Antibody changes against an Actinomycetes lipocalin-like protein

The starting antibody covers a patch of target loops where proline, methionine and leucine side chains lie between two arginines. The target is a lipocalin-like domain-containing protein from Actinomycetes, and the binder is an Fv with a heavy chain (HC) and a light chain (LC). Nothing here is measured: the structures and all effects on binding are computed predictions.

Target sequence: MTIVGEWDVLIKTPIGSLVVTYAFSPDEDGLRGTATLNGETMSLRDISVDGDTVTWQQSVTKPMRLNLEFDVIVTGDQLNGHSRAGRLPRSKVTGTRRG

Starting Fv: VH: QVQLPESGPRLVKPSETLSLTCSVSGESITNDYFMWTWIRQHPGKGLEWIGNIKFDGSTIYSPSLKTRLTISIDTSKNQFYLRLNSATAADTAVYYCARFGFNDDDDDDDDDDIMVWGQGTTVTVSS VL: DIVMTQSPLSLPVTPGEPASISCRSSQSHEDSDDFNYLDWYLQKPGQSPQLLIYLVSNRFSGVPDRFSGSGSGTYFTLKISRVEAEDVGVYYCMQLHGGRITFGQGTKVEIK

Backbone model:
């Protein structure tokens, strides 16, 4: 499972960037994941793997709740893709595996 | 349709506490999607943000007002409140409550209420 | 302290002509921490402000397509392709950053 492990991820929005730590681990039902932003950790939902493509959902709650959908491609120690909150413009997502 | 009427005394004496209530109707205040916001507008001037509160009671305040400011919420009454201690004439303004957020959780694809404003209430601080 | 600076502060216009309003944020964009959000509002005479554009360039429901927003980094622009009489009022940019809201000073648009 190429996405298993910890990742430093940059999400580039049209007006700024977020730096988020992701952790993916095996679970009885496939994968479980967490995202840590500004010291707050939250669980990922609906993680799906199809070859090198990984998708999941997650919510951010500050300053208000937004539900994000992620679609990334994992290549070795890097991941690249995008996230989207509903109809809002897509945000570019890039990540590097932690050592 | 969501409405946010402001209420409270329209005349406040200097050094007393300015207190306002925002009564939310048409929507439950108990959700994660929104920040509940106070904004004011001094006579002939622009908009000034006062602070936000979420339904769980967590707040973020304007730094210039933080030492005098309390925003609180009562989810059972569907209301949130502004208290500004030690009022001066410089606090004379139209006060708005507002709701900020983006509820994209539903199946209706409805994003038309990202910011909803009350009608505003004028508060005068004078002897 | 983030400051939003609008230009011009007063904009007399002739109906049918284009108009442009700019907004500059004092926030540095190199250190992007949290979700950034920039809106444009119109306050018509005697009314509460109303949303025109959210997240830089997205027209709010019911807003005519003569309104458009653009920008990146610290500089943003609202354009009205053909001003109509109903467009008079005070226009504000607003930035949401780290849960804090900052308004520009406002641009008064009026018919000359």
């Amino acid at each position: 499972m190429t996405i298993v492990g910890e990742w430093d991820v940059l999400i580039k929005t049209p007006i700024g960037s977020l730096v988020v730590t992701y952790a993916f681990s095996p679970d009885e039902d496939g994968l479980r994941g967490t995202a840590t932003l500004n010291g707050e950790t939250m669980s990922l939902r609906d993680i799906s793997v199809d070859g090198d493509t990984v998708t999941w959902q997650q919510s951010v709650t500050k300053p208000m709740r937004l539900n994000l959908e992620f679609d990334v491609i994992v290549t070795g120690d890097q991941l690249n893709g995008h996230s989207r909150a509903g109809r809002l413009p897509r945000s570019k997502v890039t990540g590097t595996r932690r050592g | 349709q969501v409405q946010l009427p402001e209420s409270g005394p329209r005349l406040v004496k200097p050094s007393e506490t300015l207190s306002l209530t925002c009564s939310v109707s048409g929507e439950s205040i108990t959700n994660d999607y929104f920040m509940w916001t106070w904004i004011r507008q001094h006579p002939g001037k622009g908009l000034e943000w006062i602070g936000n509160i979420k339904f769980d009671g967590s707040t973020i305040y304007s730094p210039s007002l933080k030492t005098r400011l309390t925003i609180s919420i009562d989810t059972s009454k569907n209301q949130f409140y502004l208290r500004l201690n030690s009022a001066t004439a410089a606090d004379t303004a139209v006060y708005y409550c507002a709701r900020f957020g983006f509820n994209d959780d539903d199946d209706d694809d409805d994003d038309d209420d990202i910011m909803v404003w009350g009608q505003g209430t004028t508060v005068t601080v004078s002897s | 302290d983030i400051v939003m600076t609008q230009s011009p502060l007063s904009l007399p216009v002739t109906p049918g002509e284009p108009a442009s309003i700019s907004c500059r944020s004092s926030q540095s964009h190199e250190d992007s921490d949290d979700f950034n959000y920039l809106d444009w509002y119109l306050q018509k005479p005697g009314q509460s402000p109303q949303l025109l554009i959210y997240l830089v360039s997205n027209r709010f429901s019911g807003v005519p397509d003569r309104f458009s927003g653009s920008g990146s980094g610290t500089y943003f622009t609202l354009k009205i392709s053909r001003v109509e009489a109903e467009d008079v009022g005070v226009y504000y940019c607003m930035q949401l950053h780290g849960g804090r809201i900052t308004f520009g000073q406002g641009t008064k648009v009026e018919i000359k």

Numbering runs sequentially along each chain, not by an antibody scheme. Binder residues carry HC or LC, and all others belong to the target.

Variant 1. Phenylalanine in place of HC Asp32 in CDR-H1, with leucine in place of LC Phe35 in CDR-L1, decreases predicted affinity. HC Asp32 lies against Arg65 and holds it by a salt bridge and a backbone-to-backbone hydrogen bond, while LC Phe35 has no steady contact. The variant yields no reliable pose. Losing the charge that pairs with Arg65 is a plausible cause, but the two changes cannot be separated. The starting design stays.

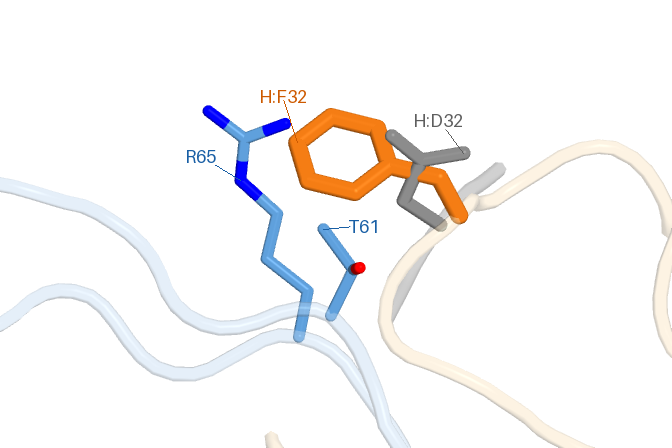
Phenylalanine in place of HC Asp32, laid onto the earlier pose near Thr61 and Arg65, with the old side chain gray, the new one orange and target residues blue. Each close-up shows one of several predicted models, with close polar atoms joined by dashes; the text counts only contacts that most of the models share.

Variant 2. With glutamine in place of HC Tyr33 in CDR-H1, predicted affinity is about the same. The tyrosine rests against Arg65 and hydrogen-bonds to Asn67, and glutamine keeps only the first contact. Elsewhere, LC Tyr54 picks up Pro89 and HC Asp104 loses its hydrogen bond to the Gly86 backbone. In this setting a long, neutral side chain seems an adequate neighbour for the arginine. The change is not kept.

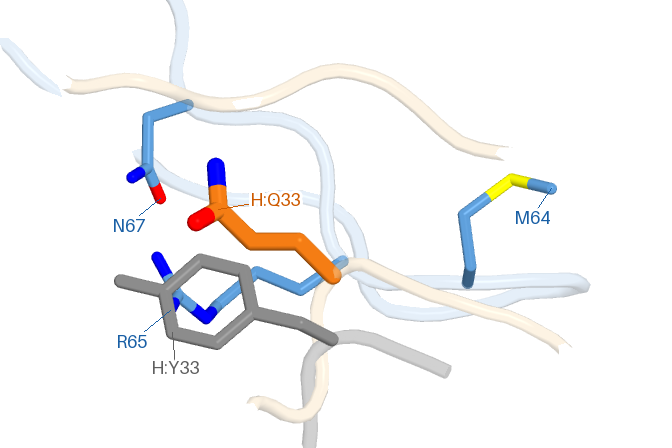
Glutamine in place of HC Tyr33, with Met64, Arg65 and Asn67.

Variant 3. Phenylalanine in place of HC Tyr33 and aspartate in place of HC Phe34, both in CDR-H1, decrease predicted affinity. No dependable pose emerges. The first change removes the hydroxyl available to Asn67, though variant 2 gives up that bond at no evident cost. HC Phe34 has no steady target contact, so a charge there might instead disturb the loop itself. Neither change is tested alone, and neither is kept.

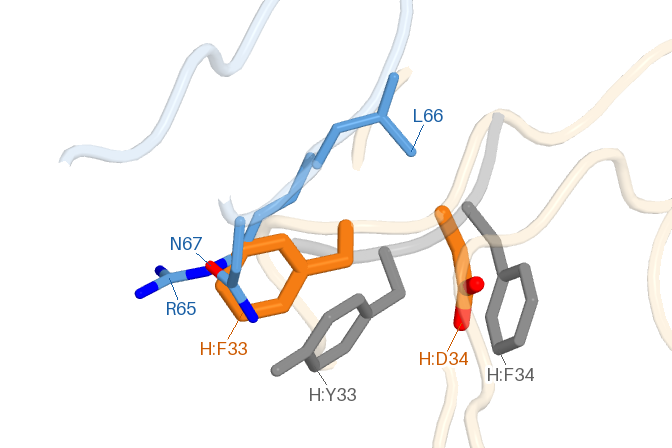
Phenylalanine in place of HC Tyr33 and aspartate in place of HC Phe34, laid onto the earlier pose beside Arg65, Leu66 and Asn67.

Variant 4. Predicted affinity decreases with aspartate in place of HC Tyr33. The complex cannot be modelled with confidence, so the tyrosine's contacts with Arg65 and Asn67 have no clear replacement. An acid might seem a natural partner for Arg65, but HC Asp32 already fills that role, and aspartate may be too short to lie along the arginine. The starting design remains the best so far.

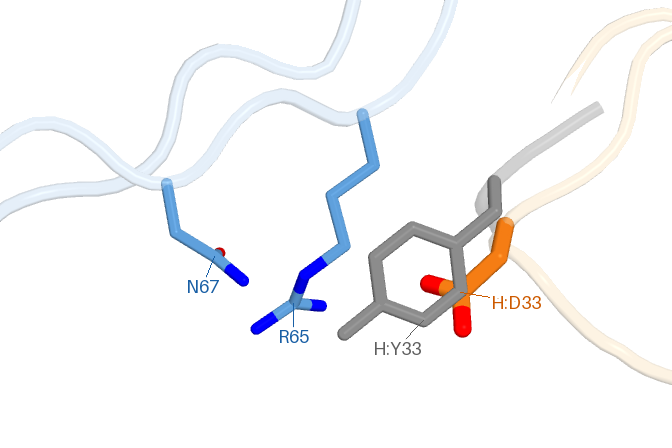
Aspartate in place of HC Tyr33, laid onto the earlier pose beside Arg65 and Asn67.

Variant 5. Glutamine in place of HC Lys54, in CDR-H2, brings a large increase in predicted affinity. The lysine hydrogen-bonds to the Thr61 backbone. Glutamine keeps that bond, adds one to the Pro63 backbone, and nestles against Lys62 and Pro63. The pose shifts: HC Asp56 forms a salt bridge with Lys62, HC Ser58 meets the same lysine, and HC Asp110 gains a backbone hydrogen bond to Arg87. Removing a positive charge near Lys62 probably lets the loops approach, while the amide still serves the target backbone. This becomes the best design so far.

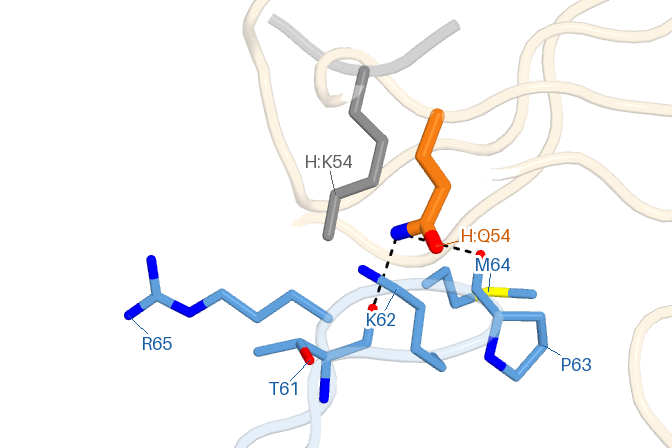
Glutamine in place of HC Lys54, with the stretch from Thr61 to Arg65.

Variant 6. With leucine in place of LC Gly99, in CDR-L3, predicted affinity decreases sharply. The glycine only grazes Pro63, whereas leucine presses against Pro63 and Met64, and new contacts appear at Asn67 and Gly86. However, HC Gln54 loses its Thr61 hydrogen bond and its packing with Pro63, and HC Ser58 leaves Lys62. The added bulk seems to loosen the hold of CDR-H2 on this loop, so glycine stays.

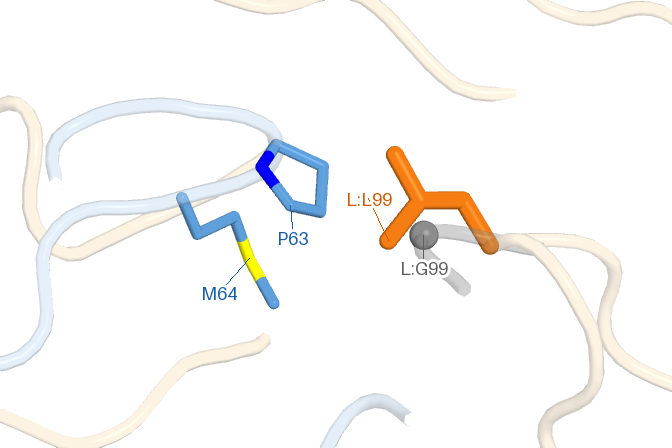
Leucine in place of LC Gly99, with Pro63 and Met64.

Variant 7. Tryptophan in place of LC Asp34, in CDR-L1, increases predicted affinity greatly. The aspartate forms a salt bridge with Lys12. In a shifted pose, tryptophan sits among Ile11, Leu18, Val20, Leu37, Met42, Val60 and Leu68, all on the target's strands. LC Phe35 moves from Pro14 to Val60 and Pro63, while the backbone bonds between HC Gln54 and Pro63 and between HC Asp110 and Arg87 are lost. Burying a large ring in this hydrophobic pocket probably outweighs the polar contacts given up. The tryptophan is carried forward.

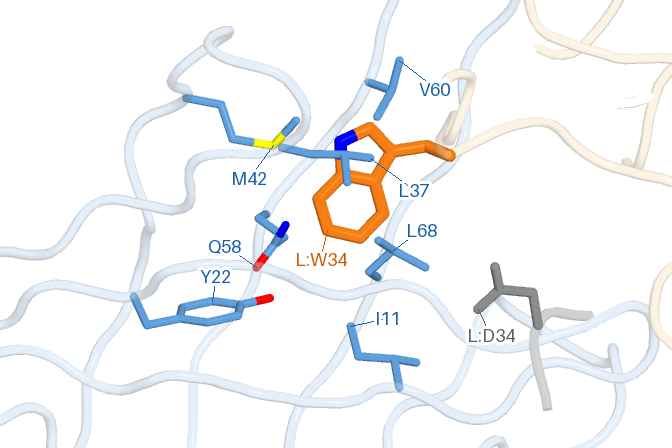
Tryptophan in place of LC Asp34, with the old binder laid onto the new pose, among Ile11, Tyr22, Leu37, Met42, Gln58, Val60 and Leu68.

Variant 8. Predicted affinity increases with threonine in place of HC Phe102 in CDR-H3 and histidine in place of LC Tyr54 in the framework. The phenylalanine lies against Leu88, whereas threonine merely brushes Arg87. LC position 54 skims Leu88 both before and after. LC Tyr37 now packs against Leu88, and LC Leu96 loses Met64. Smaller side chains may make room for LC Tyr37, but the contacts do not clearly explain the gain or assign it to either change. Both join the best design so far.

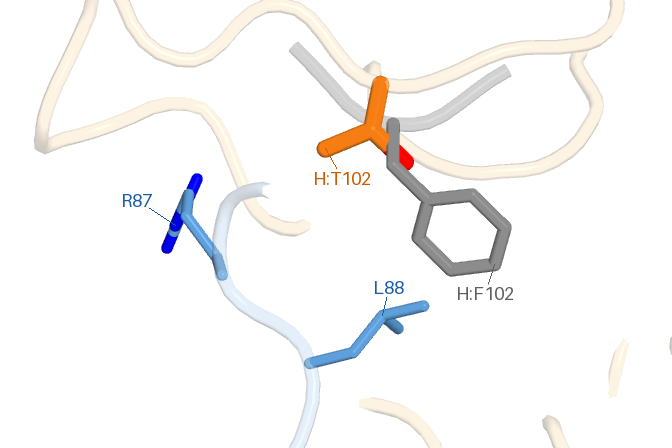
Threonine in place of HC Phe102, with Arg87 and Leu88.

Variant 9. Tyrosine in place of HC Phe34 in CDR-H1, together with glycine in place of HC Ser58 in CDR-H2, causes a large decrease in predicted affinity. The phenylalanine lightly touches Pro63 and Met64, and tyrosine just reaches Met64. Glycine cannot make the serine's hydrogen bond to Lys62. As the pose shifts, HC Ile60 loses Pro63, LC Trp34 loses Met42 and LC Leu55 loses Pro14. Either the extra hydroxyl or the missing one could be responsible, and both changes are dropped.

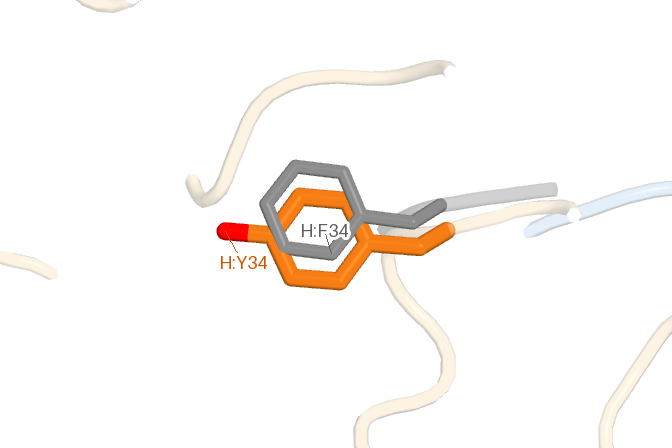
Tyrosine in place of HC Phe34, with the old binder laid onto the new pose and no target residue near enough to draw.

Variant 10. Tyrosine in place of HC Phe34, now with tyrosine in place of HC Asp113 in CDR-H3, also decreases predicted affinity steeply. HC position 34 remains at the fringe of Pro63 and Met64. HC Asp113 has no steady contact, while its replacement lies against Met64, Leu66 and Leu88. The pose shifts, adding LC contacts with Ile15 and a bond from HC Gln54 to the Pro63 backbone. It also separates HC Tyr33 from Asn67, HC Ile60 from Pro63 and LC Ser32 from Asn38. The new packing apparently fails to compensate. HC Tyr34, shared with variant 9, is a suspect but is never isolated. Neither change is kept.

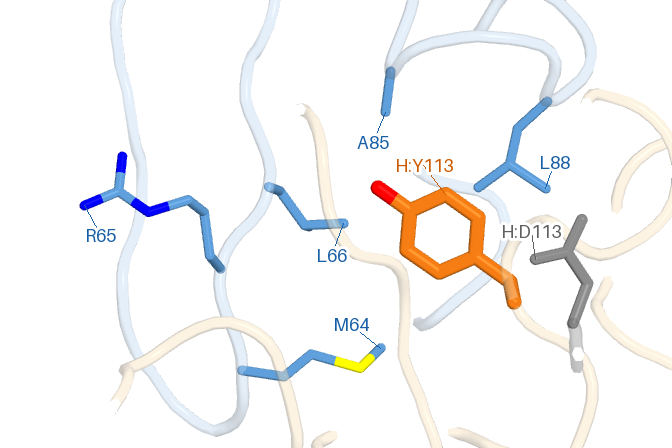
Tyrosine in place of HC Asp113, with the old binder laid onto the new pose, near Met64, Arg65, Leu66, Ala85 and Leu88.

Variant 11. A large decrease in predicted affinity follows from phenylalanine in place of LC Asn36, in CDR-L1. Both side chains sit against Ile15, so the ring finds no new partner. LC Phe35 gains Lys62, and HC Ile60 loses Pro63. These small differences do not explain the size of the drop, though the ring may crowd the loop that carries LC Trp34. Asparagine stays.

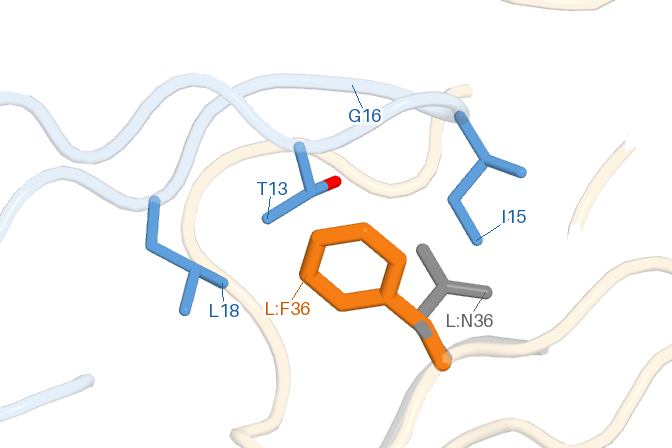
Phenylalanine in place of LC Asn36, with Thr13, Ile15, Gly16 and Leu18.

Variant 12. With glycine in place of HC Asp32, predicted affinity decreases markedly. No trustworthy pose remains. Glycine could in principle keep the backbone hydrogen bond to Arg65, but it offers neither the salt bridge nor side-chain packing, and it makes CDR-H1 more flexible. This single change suggests that the aspartate is an anchor, consistent with variant 1, and it is retained.

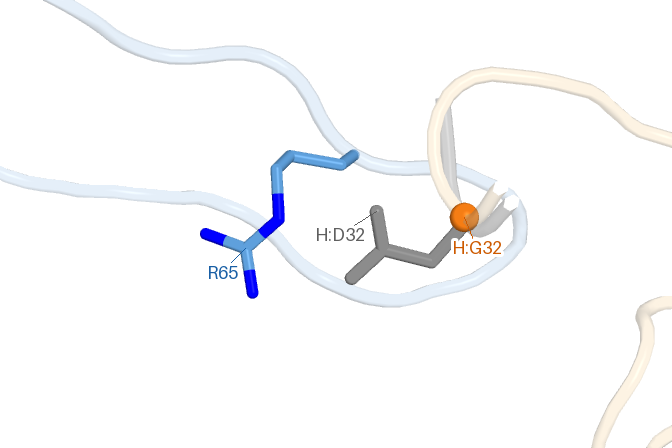
Glycine in place of HC Asp32, laid onto the earlier pose beside Arg65.

Variant 13. Glutamine in place of HC Tyr33, this time on the best design so far, decreases predicted affinity by a wide margin. The tyrosine still contacts Arg65 and Asn67, and without it the model settles on no convincing pose. The same change is neutral in variant 2. The pose has shifted since then and may depend more on the tyrosine, although its unchanged contacts do not show why. The tyrosine stays.

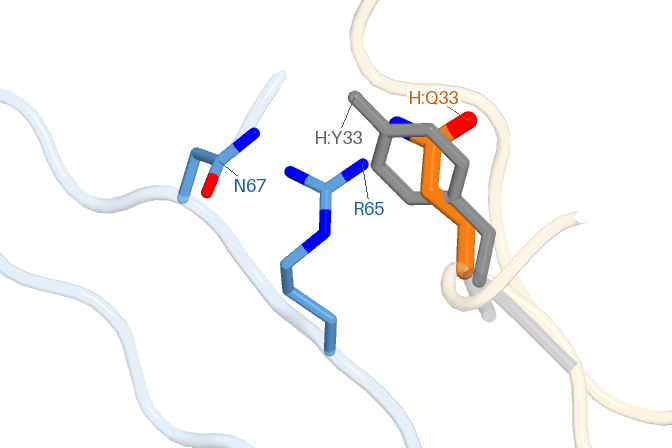
Glutamine in place of HC Tyr33, laid onto the earlier pose near Arg65 and Asn67.

Variant 14. Predicted affinity decreases strongly with glutamate in place of both HC Asp109 in CDR-H3 and LC Phe35 in CDR-L1. HC position 109 trades a salt bridge with Arg87 for a backbone hydrogen bond. LC Phe35 covers Val60, Pro63, Met64 and Leu66, whereas glutamate holds none of them. The pose shifts, HC Met35 loses Pro63, and HC Gln54 and HC Ser58 lose their hydrogen bonds to Lys62. A charge is probably ill suited to that nonpolar patch, but the lost salt bridge may also matter. Both changes are discarded.

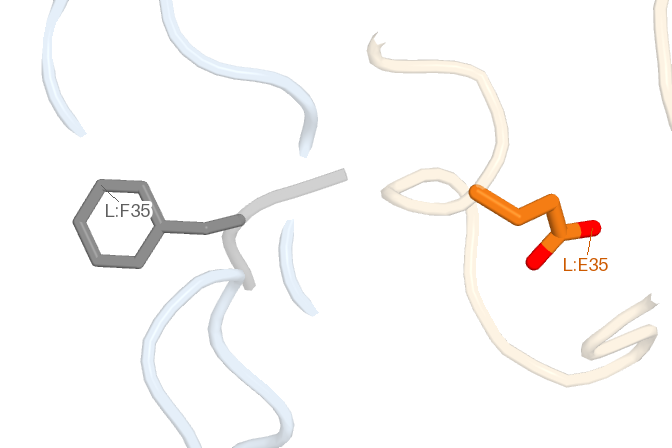
Glutamate in place of LC Phe35, with the old binder laid onto the new pose and no target residue within drawing range.

Variant 15. Asparagine in place of HC Phe34 gives a large decrease in predicted affinity. The pose becomes too uncertain to read. Since the phenylalanine makes only glancing contact with Pro63 and Met64, its value may lie in supporting CDR-H1. That would fit the decreases in the paired variants carrying aspartate or tyrosine here. The change is not kept.

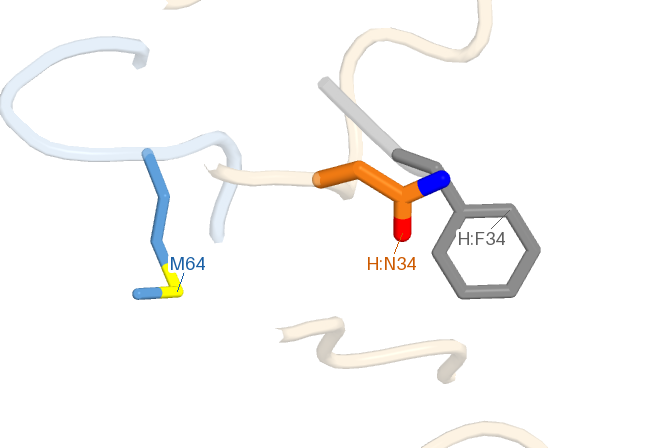
Asparagine in place of HC Phe34, laid onto the earlier pose near Met64.

The best design overall is variant 8, carrying HC Gln54, HC Thr102, LC Trp34 and LC His54. Its interface is modelled with confidence, and its predicted affinity is far above that of the start.

Final Fv: VH: QVQLPESGPRLVKPSETLSLTCSVSGESITNDYFMWTWIRQHPGKGLEWIGNIQFDGSTIYSPSLKTRLTISIDTSKNQFYLRLNSATAADTAVYYCARFGTNDDDDDDDDDDIMVWGQGTTVTVSS VL: DIVMTQSPLSLPVTPGEPASISCRSSQSHEDSDWFNYLDWYLQKPGQSPQLLIHLVSNRFSGVPDRFSGSGSGTYFTLKISRVEAEDVGVYYCMQLHGGRITFGQGTKVEIK

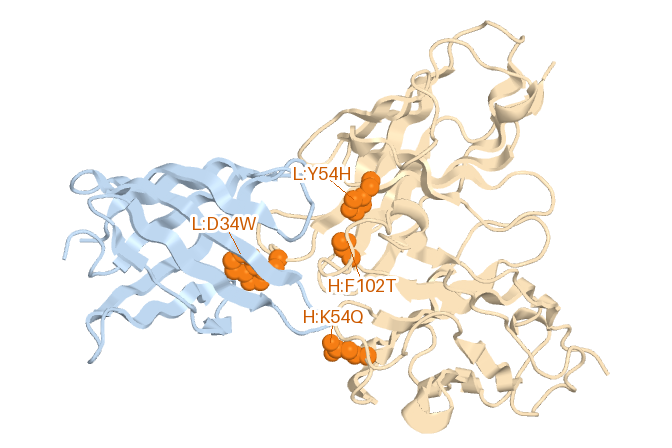
The final complex, with the target pale blue, the binder pale orange and the side chains that differ from the start as orange spheres.

The predictions favor a binder that fills the target's hydrophobic strand pocket and grips the neighbouring loop from Thr61 to Arg65. The pocket suits a large aromatic residue, LC Trp34, with LC Phe35 covering the nonpolar patch beside it. Lys62 suits a neutral amide at HC position 54, supported by HC Asp56 and HC Ser58. Arg65 calls for the acid of HC Asp32 and the ring of HC Tyr33, while Arg87 pairs with HC Asp109 and HC Asp110. HC Met35, HC Ile60 and HC Phe100 supply nonpolar cover for Pro63 and Met64.

The predictions disfavor a positive charge at HC position 54, added bulk at LC Gly99 or LC Asn36, and probably an acid at LC position 35. They also favor leaving HC Phe34 alone despite its slight contact, and avoiding new packing that comes at the expense of the hold on the Thr61 to Arg65 loop.